User: I want to learn what makes a nanobody better against the VRR-NUC domain-containing protein from Pseudomonadota. Here are the sequences, with residues numbered sequentially along each chain.
Target, which may be one domain of the full protein: MMTVEKDIEKYLIKRAKEIGALVRKCQWVGHNHCPDRILMLPHMTLWVEVKAPKQKPRAGQQREHERMRQHGQWVTVVASRADVDCLIAKLNDSES
Starting nanobody: EVQLVESGGGLVQAGGSLRLSCVASGITLSGSNTAWYRQPPGNERDWVATIYGKLTQYADSVKGRFTVSRDNAKNTLYLQMNSLEPEDTATYYCWDKNYNIWGQGTLVTVSS

Modelled complex:
């Protein structure tokens, strides 16, 4: 039986692959709070933390995410299939 | 050949607003990972905001006050700065991460 968080993560992987991303699971060696997945696109790399609905990153995760952003990384959080759809639409929409 | 040219800087009073522009030539900004940085006088260059596609993210110090956007038809990146504070005084640079190209910068001075 798949947990809600695992369902969201599987959906993220599916949708990211559909727009051509290479998706990998990530962990820091010797440090805490690595985001769950990295999405590699030809022109950008995005780190994604997956949470169950209504959950937010803990304080330690928030600090690590901000540190990563300050070092030029894209870091975002998804907590639903709808969040994943929104993210993919924003990544895939290069026409305006 | 490849250039980013910022404009729109100037002197503004605290609480005011200013819009910066960054016009690109020789590269196409749509589909590129581009950002605004700023360098306060005598300090290091700090990240402000980044845009890729319609995805944006902001430094905590400017979140809610600054908005980055892109007009693909004009190949131009914008930074809308509202509720300006003296601490926002800096030279603002646009940067294209994919080509590692910086603009010349535009000076913003916020007086109290």
């Amino acid at each position: 039986m798949m947990t809600v968080e695992k369902d969201i993560e599987k959906y993220l992987i599916k949708r990211a692959k559909e727009i051509g991303a290479l998706v990998r699971k990530c962990q820091w060696v010797g440090h805490n709070h690595c985001p769950d997945r990295i999405l590699m696109l030809p022109h950008m790399t995005l780190w994604v933390e997956v949470k169950a609905p209504k959950q937010k990153p803990r304080a330690g995760q928030q600090r690590e995410h901000e540190r990563m952003r300050q070092h030029g990384q894209w870091v975002t959080v998804v907590a639903s299939r709808a969040d994943v759809d929104c993210l993919i639409a924003k990544l895939n929409d290069s026409e305006s | 050949e490849v250039q980013l040219v910022e404009s729109g800087g100037g002197l503004v009073q605290a609480g005011g607003s200013l819009r910066l522009s960054c016009v690109a030539s020789g590269i196409t900004l749509s589909g590129s990972n581009t950002a605004w940085y700023r360098q306060p006088p005598g300090n290091e260059r700090d990240w402000v905001a980044t845009i890729y596609g319609k995805l944006t993210q902001y430094a905590d110090s400017v979140k809610g006050r600054f908005t980055v956007s892109r007009d693909n038809a004009k190949n131009t990146l914008y930074l809308q700065m509202n509720s300006l504070e003296p601490e926002d005084t800096a030279t603002y640079y646009c940067w294209d991460k994919n080509y590692n190209i910086w603009g010349q910068g535009t000076l913003v001075t916020v007086s109290s």
How does this starting design sit on the target?

Reply: Everything here, structures and outcomes alike, is computed, and nothing has been measured in a lab. In the model, the second binding loop (CDR2) does most of the work. Its Leu55 nestles among the target's Trp74, Leu87 and Lys90, and Tyr52 lies against His43, Met44, Trp74 and Leu91. Gln57 uses its side chain to hydrogen-bond to Arg69 and to the backbone of Gln73 and Val75. Lys54 pairs its charge with Asp93 and shares a backbone-to-backbone hydrogen bond with Lys90. Around that core, the binder's Asn33 bonds to Trp74, Thr50 touches Trp74, Trp47 covers Arg69 and Gln70, and Lys97 from the third loop reaches the backbone of Gly72. One awkward spot is the binder's Asp60, which sits close to Glu66, another negative charge. This design is the first template.

User: Start with the first loop. Gly31 has no side chain and only grazes the target's His43 and Ser94. What does G31Y do?

Reply: This variant is a poorer predicted binder, so the template stays as it is. Tyr31 does settle against His43, a fuller contact than glycine makes. The contacts don't explain the loss; they show only that an added aromatic contact here brings no predicted benefit.

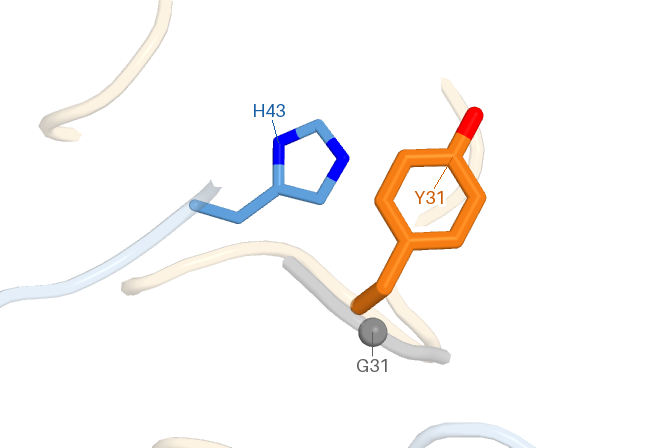
G31Y in close-up, with the old side chain in gray, the new one in orange and the target's His43 in blue. Only one of the repeated predictions is pictured each time, with dashes for its possible hydrogen bonds; the discussion ignores those that don't recur across predictions.

User: Next, Lys54 in CDR2, the residue paired with the target's Asp93. What if it becomes leucine, K54L?

Reply: The edit is predicted to be harmless, with binding about the same, and the template is kept. Leu54 still lies against Lys90 and Asp93, but the salt bridge to Asp93 goes, as does the backbone hydrogen bond with Lys90. Nearby, Leu55 picks up Met44 and Leu91 while losing Leu87, Asn33 drops its bond to Trp74, and Tyr52 loses Leu91. One inference is that the greasy contact leucine keeps makes up for the lost charge pairing.

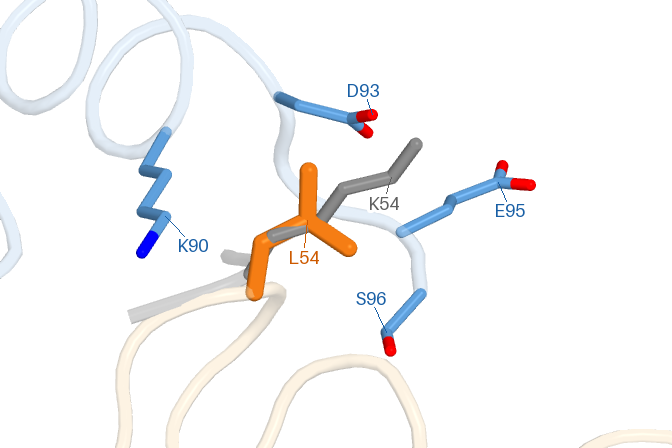
K54L in close-up, beside the target's Lys90, Asp93, Glu95 and Ser96.

User: Gln57 sits at the far side of CDR2, bonded to Arg69 and to the backbone of Gln73 and Val75. Aspartate could offer Arg69 an opposite charge. How does Q57D fare?

Reply: It is predicted to weaken binding by a large margin, and the template stands. Gln57 also rests against Arg69 and Trp74, so it has several jobs at once. With Asp57 the model gives no trustworthy placement, so there are no new contacts to read. Aspartate is shorter and lacks the amide group, which probably leaves those jobs undone despite the favorable charge.

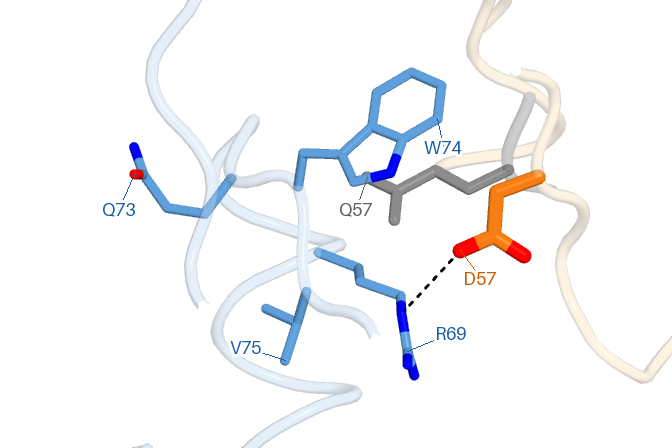
Q57D in close-up, with the target's Arg69, Gln73, Trp74 and Val75.

User: Leu55 is tucked between Trp74, Leu87 and Lys90. Would a larger greasy side chain fill that space, as in L55W?

Reply: The prediction is a large loss, and Leu55 stays in the template. The model can't settle on a reliable pose for this variant, so whatever Trp55 touches is unknown. Tryptophan is much bulkier than leucine, and a likely reason is that the space Leu55 occupies can't take it.

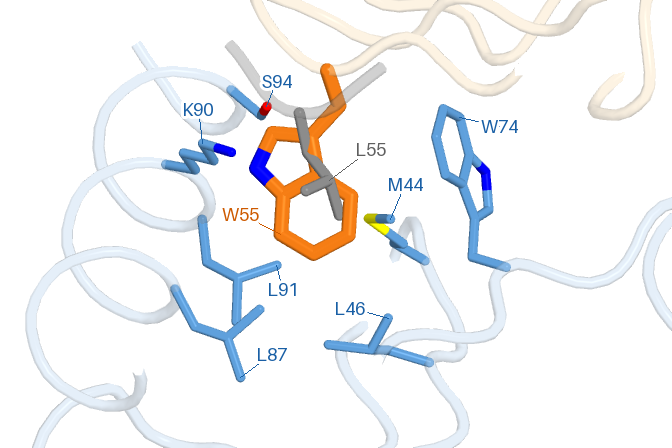
L55W in close-up, among the target's Met44, Leu46, Trp74, Leu87, Lys90, Leu91 and Ser94.

User: Tyr52 covers His43, Met44, Trp74 and Leu91. Those are mostly greasy neighbors, so what happens with an aliphatic residue, Y52I?

Reply: Y52I is predicted to be strongly harmful, and the template is unchanged. The tyrosine spans four target residues, whereas the isoleucine variant has no dependable modelled pose to compare. Isoleucine is greasy but smaller and has no aromatic ring, so it probably can't cover the same surface.

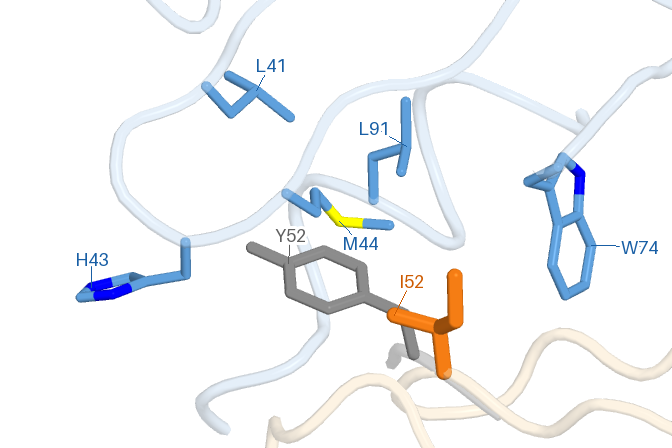
Y52I in close-up, near the target's Leu41, His43, Met44, Trp74 and Leu91.

User: Back to Gln57. Asparagine keeps the amide and stays neutral, but is one carbon shorter. Does Q57N hold up?

Reply: No, this is another large predicted loss, and Gln57 remains. Once more the pose is too uncertain to show which bonds survive. Since asparagine has the same amide group, the missing length is the natural suspect: it may not reach Arg69 and the backbone of Gln73 and Val75 together.

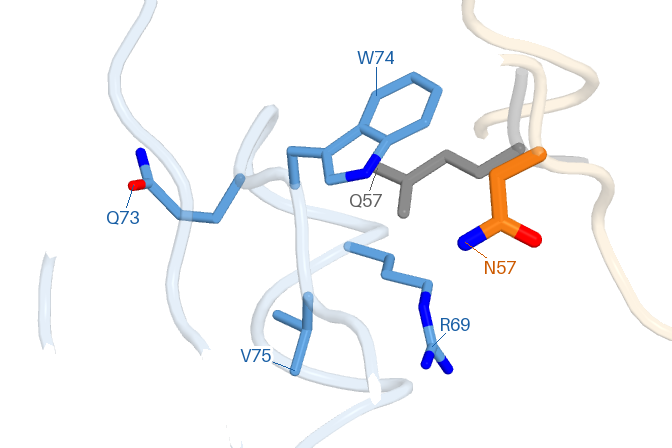
Q57N in close-up, with the target's Arg69, Gln73, Trp74 and Val75.

User: And if position 57 gives up polarity altogether and relies on greasy contact with Trp74, as in Q57V?

Reply: Binding is again predicted to weaken greatly, so the template carries on with glutamine. No reliable pose emerges for Val57. Valine can't form side-chain hydrogen bonds, so the links Gln57 makes to Arg69 and to the backbone of Gln73 and Val75 have no replacement.

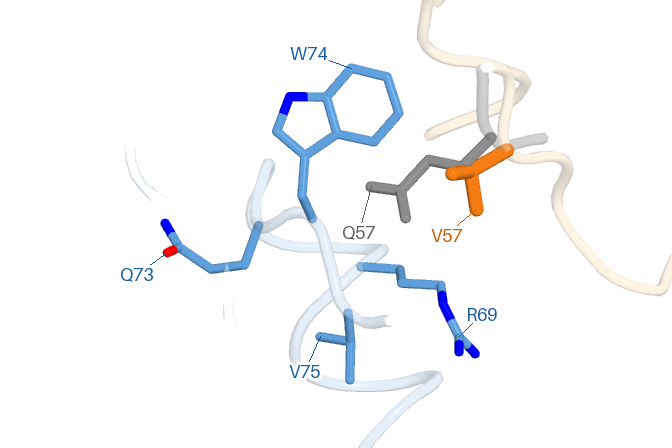
Q57V in close-up, with the target's Arg69, Gln73, Trp74 and Val75.

User: Gly53, at the tip of CDR2, only skims the target's Lys90 and Asp93. What does a small polar side chain do there, G53N?

Reply: This edit is predicted to strengthen binding, and it is carried forward: the template now has Asn53. The new side chain hydrogen-bonds to the backbone of Leu91 and lies against Leu91, Asp93 and Ser94. Close by, Lys54 gains a backbone-to-backbone bond with Asp93, and the binder's Arg70 reaches the backbone of Ser94. A fair inference is that asparagine supplies a polar partner where glycine has no side chain to offer.

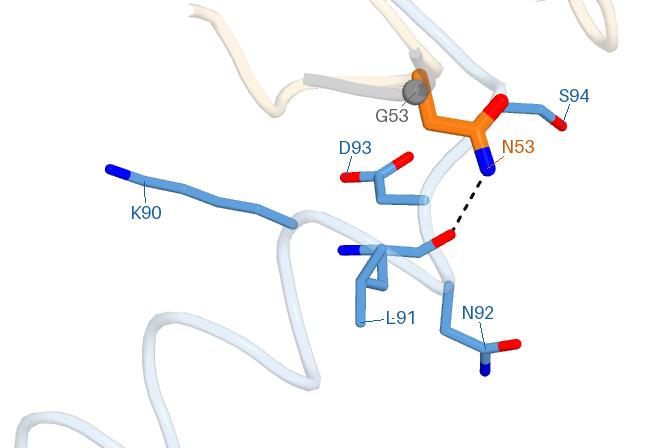
G53N in close-up, by the target's Lys90, Leu91, Asn92, Asp93 and Ser94.

User: With Asn53 in place, look at Ser30 in the first loop, which just brushes Ser94. What does the greasier S30V do?

Reply: S30V is a better predicted binder, so the template now carries both Asn53 and Val30. Val30 itself touches Ser94 as lightly as serine did, so its own contacts don't explain the gain. The changes appear elsewhere: Lys54 now lies against Glu95, and the backbone of the binder's Asn72 bonds to Ser96. Whether those shifts cause the improvement is uncertain.

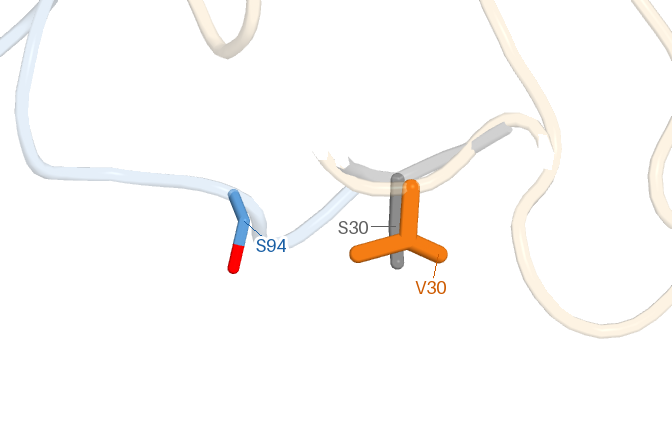
S30V in close-up, beside the target's Ser94.

User: In this template Tyr52 rests on Met44, Trp74 and Leu91. Histidine is also a ring, but smaller and more polar. How does Y52H do?

Reply: It is predicted to be very harmful, and Tyr52 stays. His52 keeps Met44 and Trp74 but loses Leu91. Leu55 trades Leu87 for Met44, while Lys54 regains its salt bridge with Asp93 but loses its backbone bond there and its side-chain bond to the backbone of Glu95. It seems that a ring alone isn't enough, and that tyrosine's greater size matters too.

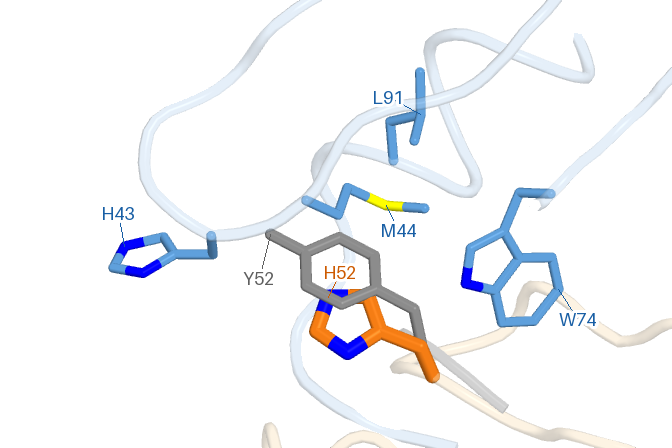
Y52H in close-up, near the target's His43, Met44, Trp74 and Leu91.

User: K54L was tried on the starting design. What does the same edit do now, with Val30 and Asn53 present?

Reply: Now it is a poorer predicted binder, and the template keeps Lys54. The lysine has more to lose here: its side chain bonds to the backbone of Glu95, it also lies against Glu95, and its backbone pairs with both Lys90 and Asp93. Leu54 keeps the pairing with Lys90 and the contact with Lys90 and Asp93, but the rest goes, along with Asn72's backbone bond to Ser96. Leucine can't make a side-chain hydrogen bond, which fits the loss.

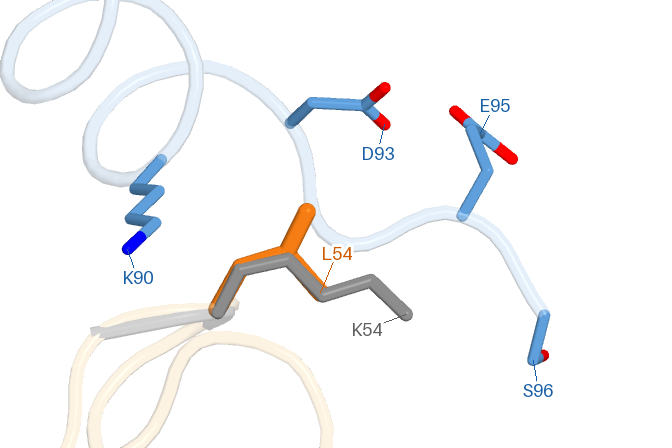
K54L on the newer template, beside the target's Lys90, Asp93, Glu95 and Ser96.

User: Glu95 is negative, and histidine can carry a positive charge. What about V30H?

Reply: The prediction is a plain loss, so Val30 stays. His30 does reach Glu95, a contact valine doesn't make, and Lys54 regains its salt bridge with Asp93. Against that, Asn53 loses its contact with Ser94, and Lys54 loses both its backbone bond to Asp93 and its side-chain bond to the backbone of Glu95. Histidine is larger than valine and may disturb these neighbors.

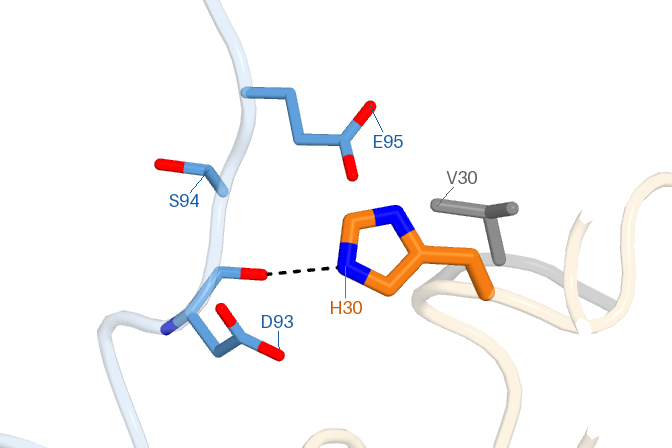
V30H in close-up, near the target's Asp93, Ser94 and Glu95.

User: Position 53 now holds asparagine, close to Asp93. Could a long, positive side chain do more, as in N53R?

Reply: N53R is predicted to weaken binding greatly, and Asn53 is retained. Arg53 still bonds to the backbone of Leu91 and touches Asp93, but it no longer rests against Leu91 or Ser94. Next to it, Lys54 loses its backbone bonds with Lys90 and Asp93 and its side-chain bond to the backbone of Glu95. Arginine's bulk probably costs this tight stretch more than its charge returns.

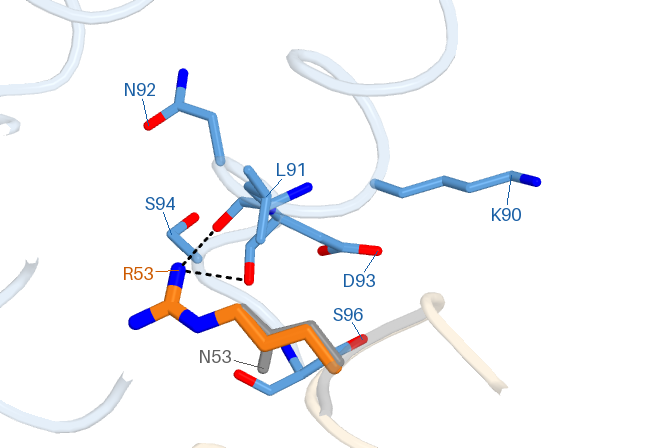
N53R in close-up, by the target's Lys90, Leu91, Asn92, Asp93, Ser94 and Ser96.

User: Then keep the size and change only the chemistry. Aspartate is almost the same shape as asparagine, so what does N53D do?

Reply: A large predicted loss follows, and the template is unchanged. The model offers no dependable pose, so the fate of the bond to Leu91's backbone can't be read. Aspartate brings a negative charge close to the target's Asp93, and repulsion between the two is a plausible cause.

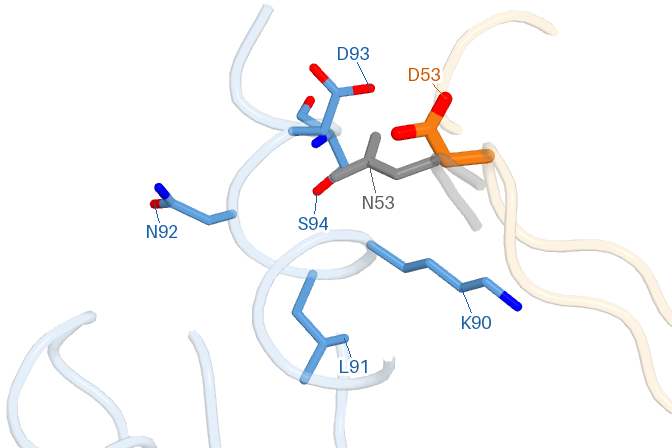
N53D in close-up, by the target's Lys90, Leu91, Asn92, Asp93 and Ser94.

User: Leu55 touches Lys90 as well as Trp74 and Leu87. Might a negative charge pair with that lysine, as in L55E?

Reply: The edit is predicted to be severely harmful, so leucine remains. No trustworthy pose comes out, and no pairing with Lys90 can be claimed. Glutamate would place a charge beside Trp74 and Leu87, greasy surroundings that suit it poorly.

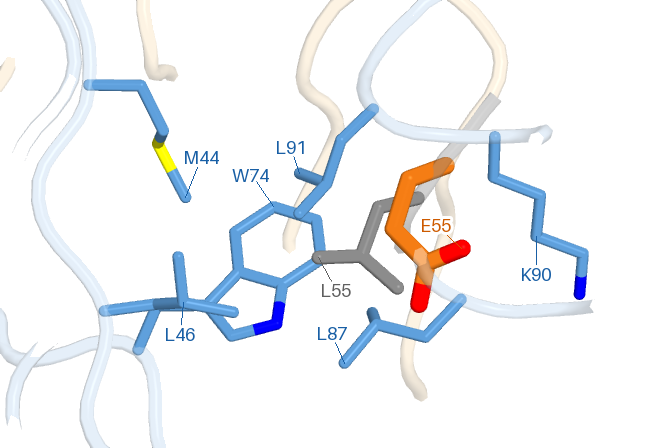
L55E in close-up, among the target's Met44, Leu46, Trp74, Leu87, Lys90 and Leu91.

User: What about phenylalanine there, greasy like leucine and smaller than tryptophan? How does L55F compare?

Reply: It is a far poorer predicted binder, and the template keeps Leu55. Phe55 actually touches more of the target: Met44, Leu46, Trp74, Thr76, Leu87, Lys90 and Leu91. Asn33 also gains a bond to the backbone of His43, and Lys54 a contact with Ser96. Meanwhile Trp47 loses Gln70, and Asp60 loses a backbone bond to Glu66. Perhaps the larger ring fits only by shifting its surroundings; in any case, more contacts don't mean better predicted binding.

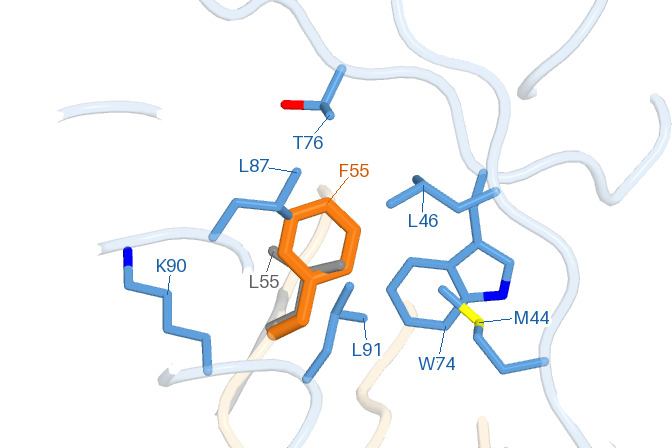
L55F in close-up, among the target's Met44, Leu46, Trp74, Thr76, Leu87, Lys90 and Leu91.

User: In the current template Gln57 touches Arg69 and Trp74 and bonds to the backbone of Gln73 and Val75. Could an aromatic side chain stack there instead, as in Q57Y?

Reply: Binding is predicted to drop sharply, and Gln57 holds its place. The pose is unreliable, so any stacking on Trp74 is guesswork. Tyrosine is far bulkier than glutamine and has no amide, so it is a doubtful stand-in for a side chain that bonds to two backbone sites.

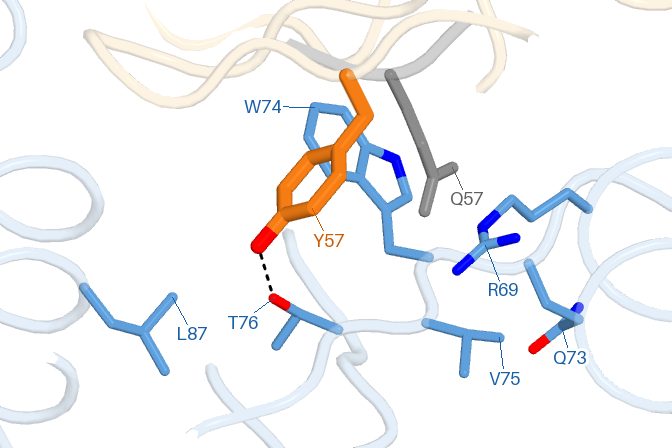
Q57Y in close-up, with the target's Arg69, Gln73, Trp74, Val75, Thr76 and Leu87.

User: Isoleucine has the same atoms as leucine, arranged differently. Is L55I a safe swap?

Reply: Not according to the model, which gives a large predicted loss; Leu55 stays. Ile55 keeps Trp74 and Lys90 and gains Leu91, but it gives up Leu87, and Lys54 loses its contact with Glu95. Since size and greasiness barely change, the different branching is the likely culprit.

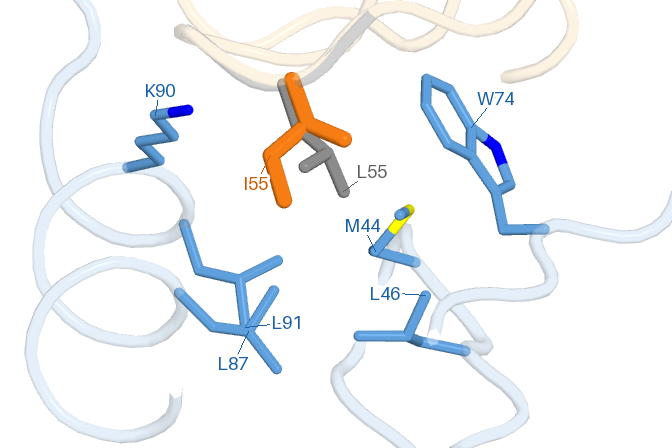
L55I in close-up, among the target's Met44, Leu46, Trp74, Leu87, Lys90 and Leu91.

User: Gly31 has no steady contact with the target in this template. What does the smallest possible addition do, G31A?

Reply: Even this edit is predicted to be harmful, by a plain margin, and the template keeps glycine. Ala31 only grazes His43, and no other contact change stands out. The contacts leave the result unexplained.

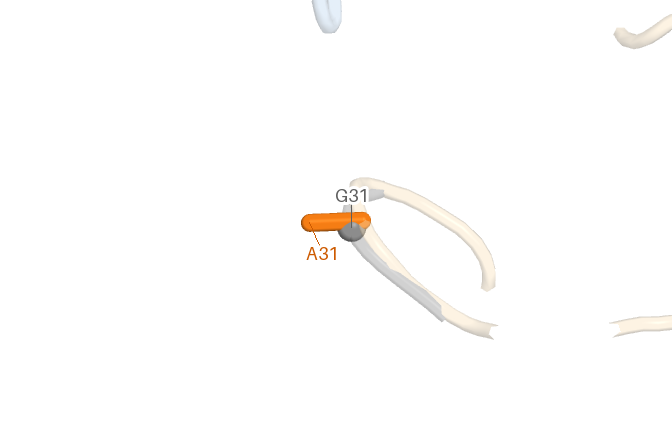
G31A in close-up, with no target residue near enough to be drawn.

User: Which design comes out best, and what should I take from all this?

Reply: The best predicted binder is the starting design with two edits, S30V and G53N, and its predicted gain over the start is large.
Final nanobody: EVQLVESGGGLVQAGGSLRLSCVASGITLVGSNTAWYRQPPGNERDWVATIYNKLTQYADSVKGRFTVSRDNAKNTLYLQMNSLEPEDTATYYCWDKNYNIWGQGTLVTVSS

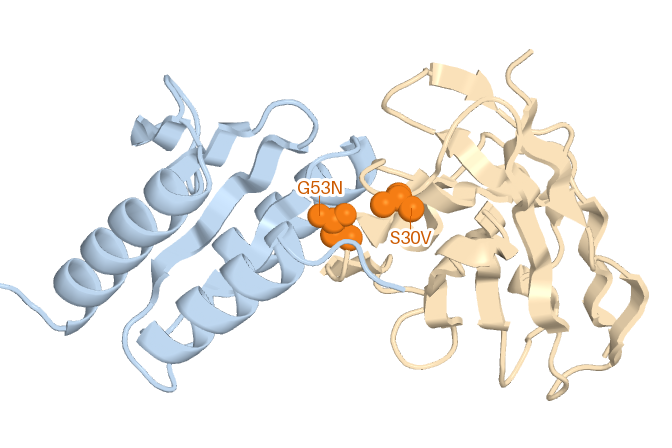
The whole final complex, with the target in pale blue, the nanobody in pale orange and the side chains of Val30 and Asn53 as orange spheres.

The predictions favor a binder whose CDR2 fits closely over the target's Trp74, Leu87, Lys90 and Leu91 while offering hydrogen bonds around the edge. Position 55 wants leucine itself: tryptophan, phenylalanine, isoleucine and glutamate all bring large predicted losses, so neither greasiness nor extra contact is enough. Position 52 wants a large aromatic, and tyrosine does better than isoleucine or histidine. Position 57 wants glutamine, with both its amide and its length, since aspartate, asparagine, valine and tyrosine all fail badly in the model.

At the tip, position 53 favors a small, neutral, polar side chain that can bond to the backbone of Leu91. Asparagine improves on glycine there, while arginine and aspartate do much worse. Lysine at 54 is best kept once Val30 and Asn53 are present, although leucine is harmless without them. In the first loop, position 30 prefers valine to serine or histidine, for reasons the contacts leave open, and position 31 is best left as glycine.

Asn33, Thr50, Trp47, Asp60, Arg70 and Asn72 also touch the target in the final model, but no edit tests them, so their importance remains an inference. Above all, avoid bulk or charge at position 55, a negative charge at 53 beside Asp93, and any trade of Gln57's hydrogen bonds for greasy contact.